The starting design is an antibody Fv set against an acylphosphatase from Halobacillus. Its heavy chain does most of the touching, covering part of a target helix and a nearby loop.

Target sequence: MPRKHLVFHGRVQGVGFRATAQSLAKQHSLTGWVKNKEDGTVELEAEGDDQALQSFYEEIKDGPSPFIKIETIDEQHYEDEKGHRKFKVLY

Starting design: VH: QVQLVQSGAEVKKPGASVKVSCKAFGYTSLVYIMHWVRQAPGQGLEWVGWIFYLFGETRYAQKFQGRVTMTRDTSISTAYMELSRLRSDDTAVYYCARAKTSRGRGMDSWGQGTMVTVSS VL: DIQMTQSPSSVSASVGDRVTIACQASQYVDNYLNWYQQRPGKAPQLLIYKASNLQSGVPSRFSGSGSGTDFTLTINSLQPEDFATYYCQQGYSLRLTFGGGTKLEIK

Computed backbone of the complex, before any changes:
Amino acid sequence: MPRKHLVFHGRVQGVGFRATAQSLAKQHSLTGWVKNKEDGTVELEAEGDDQALQSFYEEIKDGPSPFIKIETIDEQHYEDEKGHRKFKVLY
Amino acid sequence: QVQLVQSGAEVKKPGASVKVSCKAFGYTSLVYIMHWVRQAPGQGLEWVGWIFYLFGETRYAQKFQGRVTMTRDTSISTAYMELSRLRSDDTAVYYCARAKTSRGRGMDSWGQGTMVTVSS
Amino acid sequence: DIQMTQSPSSVSASVGDRVTIACQASQYVDNYLNWYQQRPGKAPQLLIYKASNLQSGVPSRFSGSGSGTDFTLTINSLQPEDFATYYCQQGYSLRLTFGGGTKLEIK
């Protein structure tokens, strides 16, 4: 199953991003994780069906809450999975 | 297909409160904004406020601040608007309307409206 | 709050005509401007979001343009079902506001 790795830049920490992303990923039946990085970015990895990944990406790119301001996204797409079983918030 | 179904019409006396419900069908995401918009008879649309459904955080129009409370119950897919200290100029149709959470997105699904009549 | 001024307040036109409706914001709102159609006795429906993006299911005879403070909704080749009131709404502020509406009457 395909996998996406994303790094979000902008006003993305301290604004409920991780919980919002987890809720969206679960809605799309995706597995993976999301965490805050020390540089102020949010890092996320999701795997699952290709159409579900694309729908999730479009929805999260659209701004997952009115308090989140995404300026840029670093995206990597992989054809191989890591075998994540849940979508977790990491620390 | 998202459908929003509102509670039935209400007749109230001045000074009372009203609580209107809005139940969502066919939508499983919690990541959306529920707006409340009213329309007095023969008048235009007036924004009352919004609730971010996932967290329950709200913003209200200035004129309703202190009289309106918006809540939700995620277990039954329902949002609520309560307006207190009613007066005759609160007579209107009250709509719930859903929007995506990104800035500048419009209200893309609307409830059927709930008529609230305030008469002495 | 940001005031939205629509003009004209009403317009009468014939089937097949081209109609334009203006909306002006009291402050800069970028392209965060939405348009709605409300037919008599019905809830409003979203037509245009972010100034120029056509909502799914809306006929291509509708279009929107503008940015900053000045916005236009255009209806090409007016149809009988376009009899309605049209509202603009800014979504730049966390406190949204609507324009006063434009009533479109079909001759």

Residues are numbered sequentially along each chain, not by an antibody scheme. At the target helix, heavy-chain Val31, Leu54 and Phe55 cover Ala19, Thr20 and Leu24. Heavy-chain Ile33, Trp50 and Phe52 meet the target loop at Ser65, Pro66 and Phe67, while CDR-H3, the third heavy-chain binding loop, reaches target Asp62.

All structures and binding effects here are computed estimates that only experiments could confirm. Each step is built on and compared with the incumbent, the best design so far.

## Step 1: Heavy-chain T101I

Would heavy-chain T101I leave the antibody binding any differently from the starting design?

Result: Yes, far more weakly, the prediction says. Heavy-chain Thr101 in CDR-H3 hydrogen-bonds to the backbone of target Gly63 and Pro64. Isoleucine replaces its hydroxyl with extra hydrocarbon, which may fit poorly so close to the backbone. The variant cannot be placed reliably, so that remains an inference.

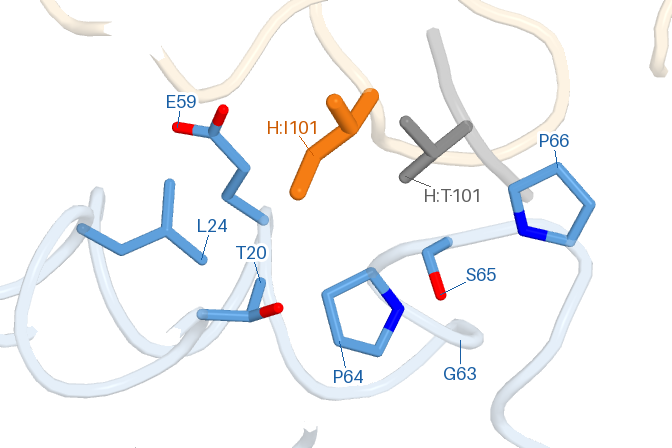
Heavy-chain T101I near target Gly63, Pro64 and Ser65, with the old side chain gray, the new one orange and target residues blue. Dashes in these pictures mark polar contacts in a single prediction; the description keeps to bonds found in a majority of the models.

## Step 2: Heavy-chain V31N

Would you keep the heavy-chain V31N variant or drop it?

Result: Drop it; predicted binding suffers badly. Heavy-chain Val31 in CDR-H1 rests against target Thr20, Leu24 and Pro64, a largely nonpolar patch. No dependable arrangement emerges with asparagine, whose amide may have to shed water there without finding hydrogen-bond partners.

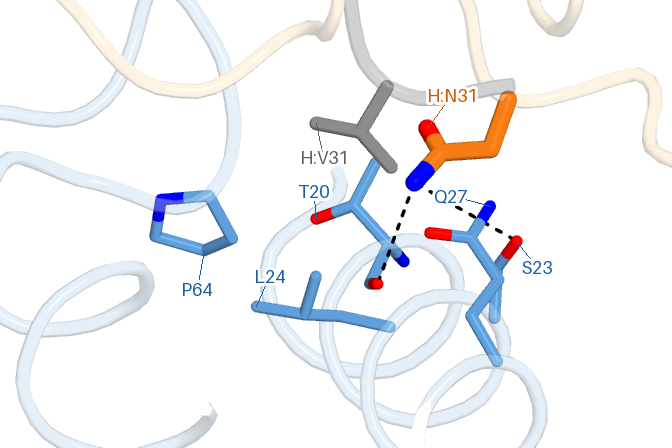
Heavy-chain V31N beside target Thr20, Leu24 and Pro64.

## Step 3: Heavy-chain L54S

How would binding shift if the antibody took on heavy-chain L54S?

Result: It is predicted to weaken. Heavy-chain Leu54 in CDR-H2 leans on target Thr20. Serine is short and polar and probably cannot supply the same cover, though this variant's position on the target is uncertain.

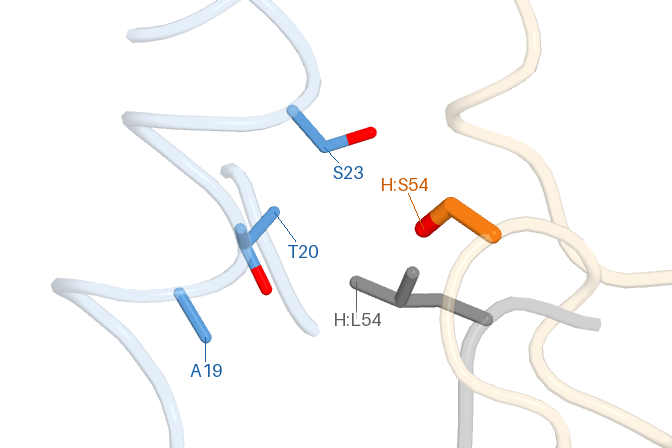
Heavy-chain L54S beside target Ala19, Thr20 and Ser23.

## Step 4: Heavy-chain T101P

Does the heavy-chain T101P variant bind less or more avidly than the incumbent?

Result: More avidly, as modelled, and the substitution is carried forward. Proline gives up threonine's hydrogen bonds to the target loop and settles against target Glu59. Its ring restricts the backbone, so it may hold CDR-H3 in a useful shape that outweighs the lost bonds.

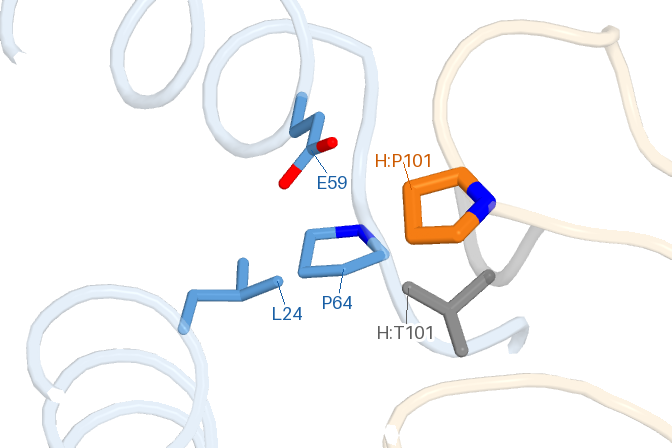
Heavy-chain T101P near target Leu24, Glu59 and Pro64, with the old binder laid onto the new pose.

## Step 5: Light-chain Y32K and L94R

Do light-chain Y32K and L94R together compromise binding?

Result: They don't; they strengthen it in the prediction, and both join the incumbent. Light-chain Tyr32 in CDR-L1 grazes target Asp62, and light-chain Leu94 in CDR-L3 lies against target Pro66. Neither replacement makes a lasting contact.

Elsewhere, heavy-chain Phe52 gains target Phe67, and heavy-chain Pro101 trades target Glu59 for Ser65. Target Asp62 gains a hydrogen bond from heavy-chain Ser102 and loses its salt bridge to light-chain Lys50. The benefit may come from this resettling, and neither substitution can be credited alone.

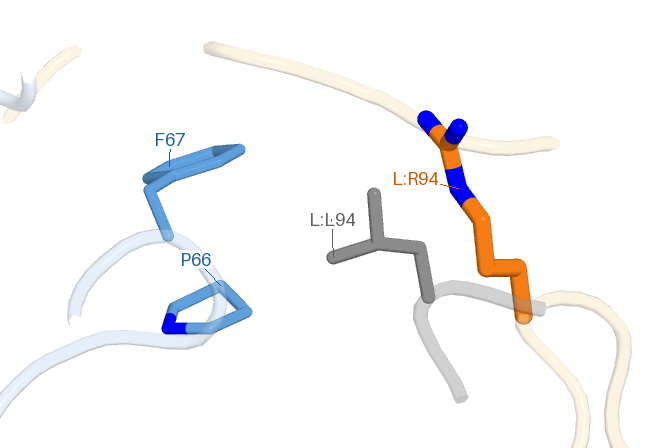
Light-chain L94R beside target Pro66 and Phe67.

## Step 6: Heavy-chain R105M

How does heavy-chain R105M fare against the incumbent?

Result: It fares worse in computed binding. Heavy-chain Arg105 in CDR-H3 forms a salt bridge with target Asp62, whereas uncharged methionine only brushes target Pro66. Heavy-chain Ser102 also loses hydrogen bonds to target Asp62 and Gly63, suggesting that the charge pair steadies its neighbours.

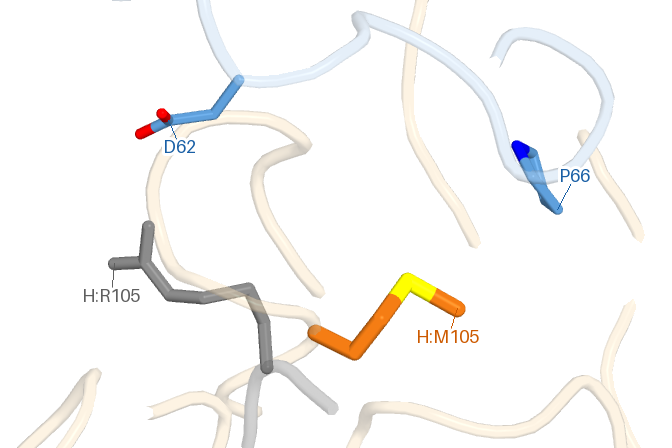
Heavy-chain R105M with target Asp62 and Pro66.

## Step 7: Heavy-chain S102N

Would heavy-chain S102N leave the antibody binding any differently?

Result: Yes, more weakly, by prediction. Heavy-chain Ser102 hydrogen-bonds to both the side chain and backbone of target Asp62, and pairs backbone to backbone with target Gly63. Asparagine lies against target Glu58 instead, and the salt bridge from heavy-chain Arg105 disappears. Although also polar, it seems too large for this close fit.

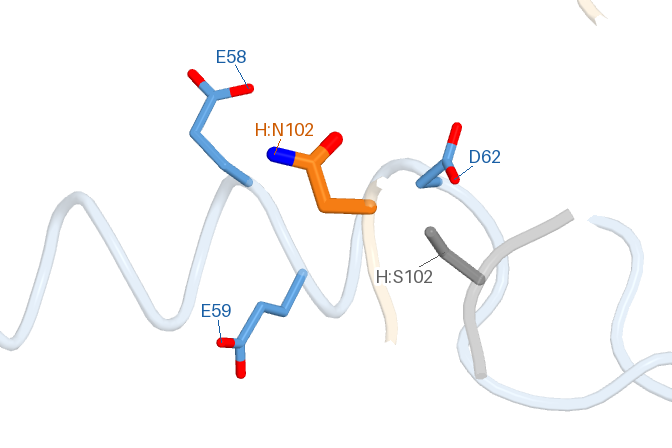
Heavy-chain S102N near target Glu58, Glu59 and Asp62, with the old binder laid onto the new pose.

## Step 8: Heavy-chain V31M and W50R

Would you keep or drop a variant carrying heavy-chain V31M and W50R?

Result: Drop it; expected binding falls steeply. In the incumbent, heavy-chain Val31 touches target Thr20 and Leu24, while heavy-chain Trp50 in CDR-H2 covers target Pro66. Aromatic faces suit proline rings, so arginine may be a poor substitute, but methionine could also be responsible. The two are not tested separately, and the variant yields no trustworthy structure of the complex.

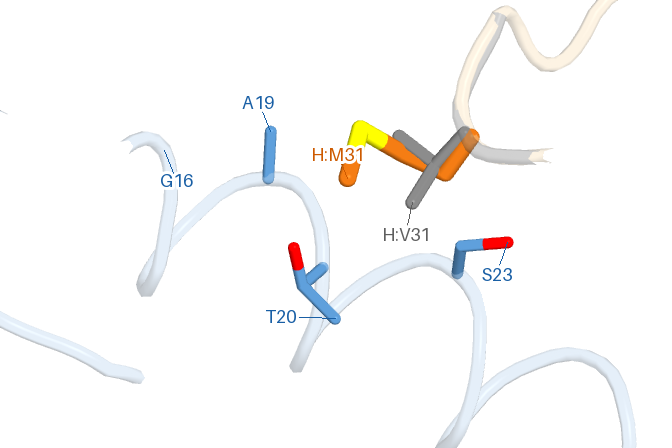
Heavy-chain V31M near target Ala19, Thr20 and Ser23, with the old binder laid onto the new pose.

## Step 9: Heavy-chain I33T

How would binding shift with heavy-chain I33T?

Result: It would likely weaken, according to the computation. This CDR-H1 position touches target Pro66 with either residue, but threonine offers the ring less nonpolar surface. Heavy-chain Ser102 also loses packing and a hydrogen bond with target Asp62, so part of the cost may be indirect.

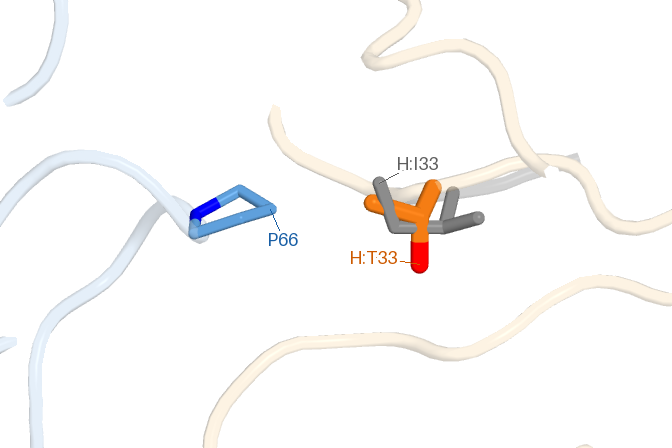
Heavy-chain I33T beside target Pro66.

## Step 10: Heavy-chain P101S

Does the heavy-chain P101S variant bind less or more avidly than the incumbent?

Result: Less avidly, as predicted. Heavy-chain Pro101 now nestles against target Pro64 and Ser65. Serine exchanges that packing for a hydrogen bond to the backbone of target Pro64. As with threonine, a hydroxyl appears to be worth less here than proline's compact, rigid shape.

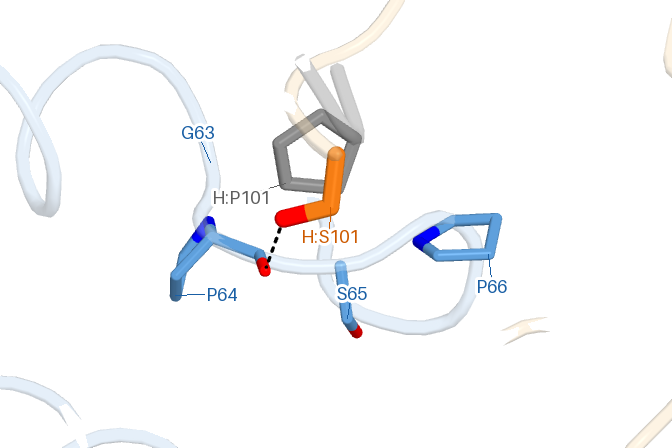
Heavy-chain P101S along the target loop from Gly63 to Pro66.

## Step 11: Heavy-chain V31F

Does heavy-chain V31F compromise binding?

Result: No, predicted binding is about the same, and the incumbent keeps valine. Phenylalanine retains target Thr20 and Leu24 and also reaches Ser23, Gln27 and Pro64. However, heavy-chain Phe52, Leu54 and Phe55 lose touch with target Phe67, Thr20 and Gly16, respectively, though heavy-chain Phe55 picks up target Thr20. The gains and losses plausibly cancel.

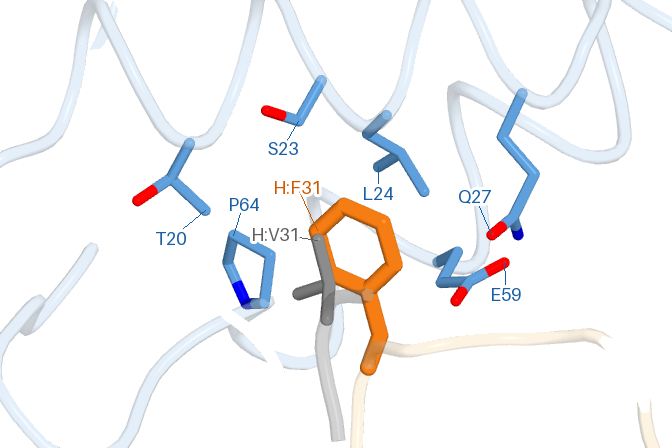
Heavy-chain V31F among target Thr20, Ser23, Leu24, Gln27 and Pro64.

## Step 12: Heavy-chain S29G

Briefly, how does heavy-chain S29G fare against the incumbent?

Result: It fares better in modelled binding and becomes the incumbent. Heavy-chain Ser29 in CDR-H1 hydrogen-bonds to target Gln27, which glycine hardly reaches. The contacts do not explain the gain; perhaps glycine permits a more comfortable turn in the backbone.

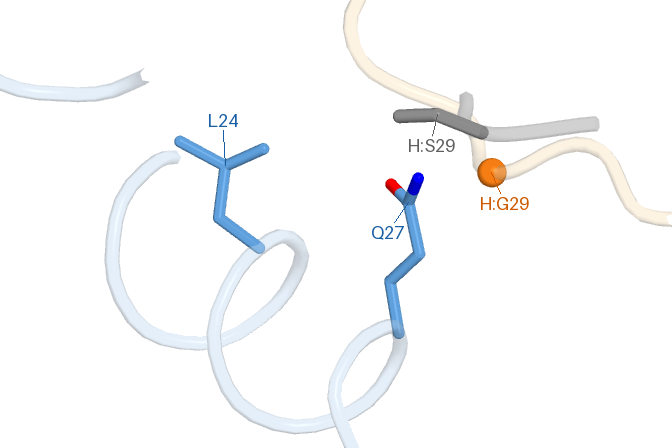
Heavy-chain S29G near target Leu24 and Gln27.

## Step 13: Heavy-chain R105H

Would heavy-chain R105H make the antibody bind any differently?

Result: Yes, it is expected to bind more weakly. Histidine, shorter and mostly neutral, loses the salt bridge to target Asp62 and finds no stable partner. As with methionine, heavy-chain Ser102 loses its backbone hydrogen bond to target Gly63. Extra packing by heavy-chain Val31 and Trp50 apparently does not compensate.

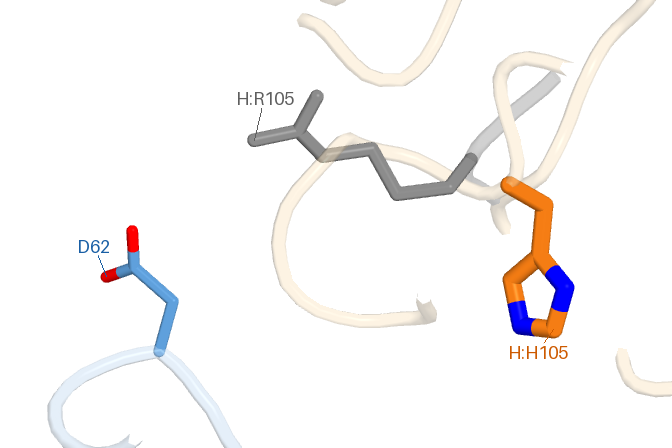
Heavy-chain R105H with target Asp62.

## Step 14: Heavy-chain G29K

Would you keep heavy-chain G29K or drop it?

Result: Drop it; computed binding suffers. Lysine lies against target Gln27, where glycine makes only a glancing contact. Both serine and lysine thus engage that residue more and still trail glycine, which hints that backbone freedom matters more here than contact.

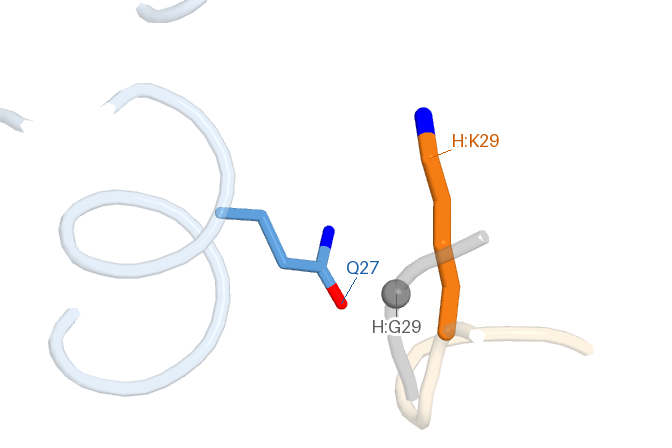
Heavy-chain G29K beside target Gln27.

## Step 15: Heavy-chain E57L

How would binding shift if the antibody took on heavy-chain E57L?

Result: It is predicted to stay about the same, so the incumbent stands. Glutamate and leucine at this CDR-H2 position both rest on target Phe67. The ring may simply need some hydrocarbon beside it, which glutamate's stem already supplies.

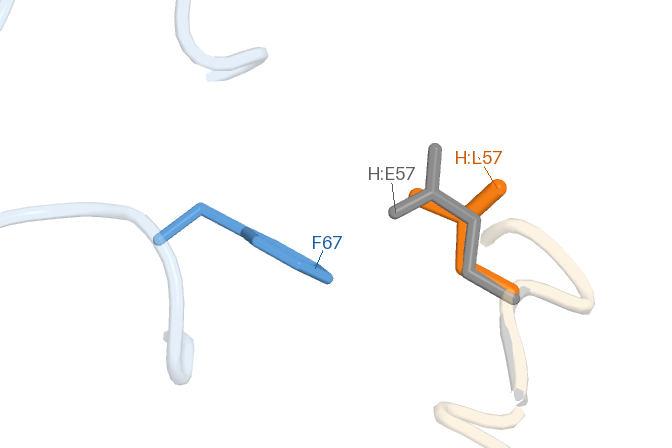
Heavy-chain E57L beside target Phe67.

## The resulting design

The overall best design comes from step 12 and carries heavy-chain S29G and T101P with light-chain Y32K and L94R. It is predicted to bind far better than the start, and its interface is modelled with confidence.

Final design: VH: QVQLVQSGAEVKKPGASVKVSCKAFGYTGLVYIMHWVRQAPGQGLEWVGWIFYLFGETRYAQKFQGRVTMTRDTSISTAYMELSRLRSDDTAVYYCARAKPSRGRGMDSWGQGTMVTVSS VL: DIQMTQSPSSVSASVGDRVTIACQASQYVDNKLNWYQQRPGKAPQLLIYKASNLQSGVPSRFSGSGSGTDFTLTINSLQPEDFATYYCQQGYSRRLTFGGGTKLEIK

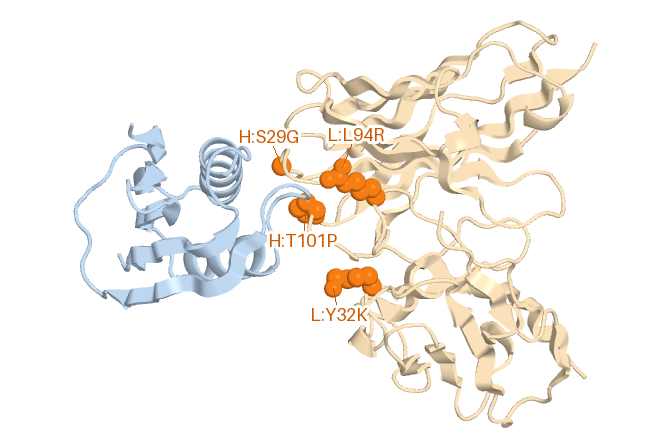
The whole final complex, with the target pale blue, the binder pale orange and side chains that differ from the start as orange spheres.

## What this target wants

The predictions favor nonpolar cover on two target patches. Around target Thr20 and Leu24, that means valine or phenylalanine at heavy-chain position 31 and leucine at 54. Around target Pro66 and Phe67, it means heavy-chain Ile33, accompanied by the rings of Trp50 and Phe52, whose individual contributions are untested. Heavy-chain position 57 accepts glutamate or leucine.

At target Asp62 and Gly63, the predictions favor a precise polar fit: heavy-chain Arg105 for the salt bridge and small Ser102 for close hydrogen bonding. They also prefer proline at heavy-chain position 101 and glycine at 29, probably for loop shape. Light-chain Lys32 and Arg94 are supported only as a pair.

The changes to avoid, on these predictions, are small polar residues at heavy-chain positions 31, 33 and 54, isoleucine at 101, added bulk at 102 and loss of arginine at 105. An extra contact or hydrogen bond is not enough on its own, so judge each by what happens across the rest of the interface.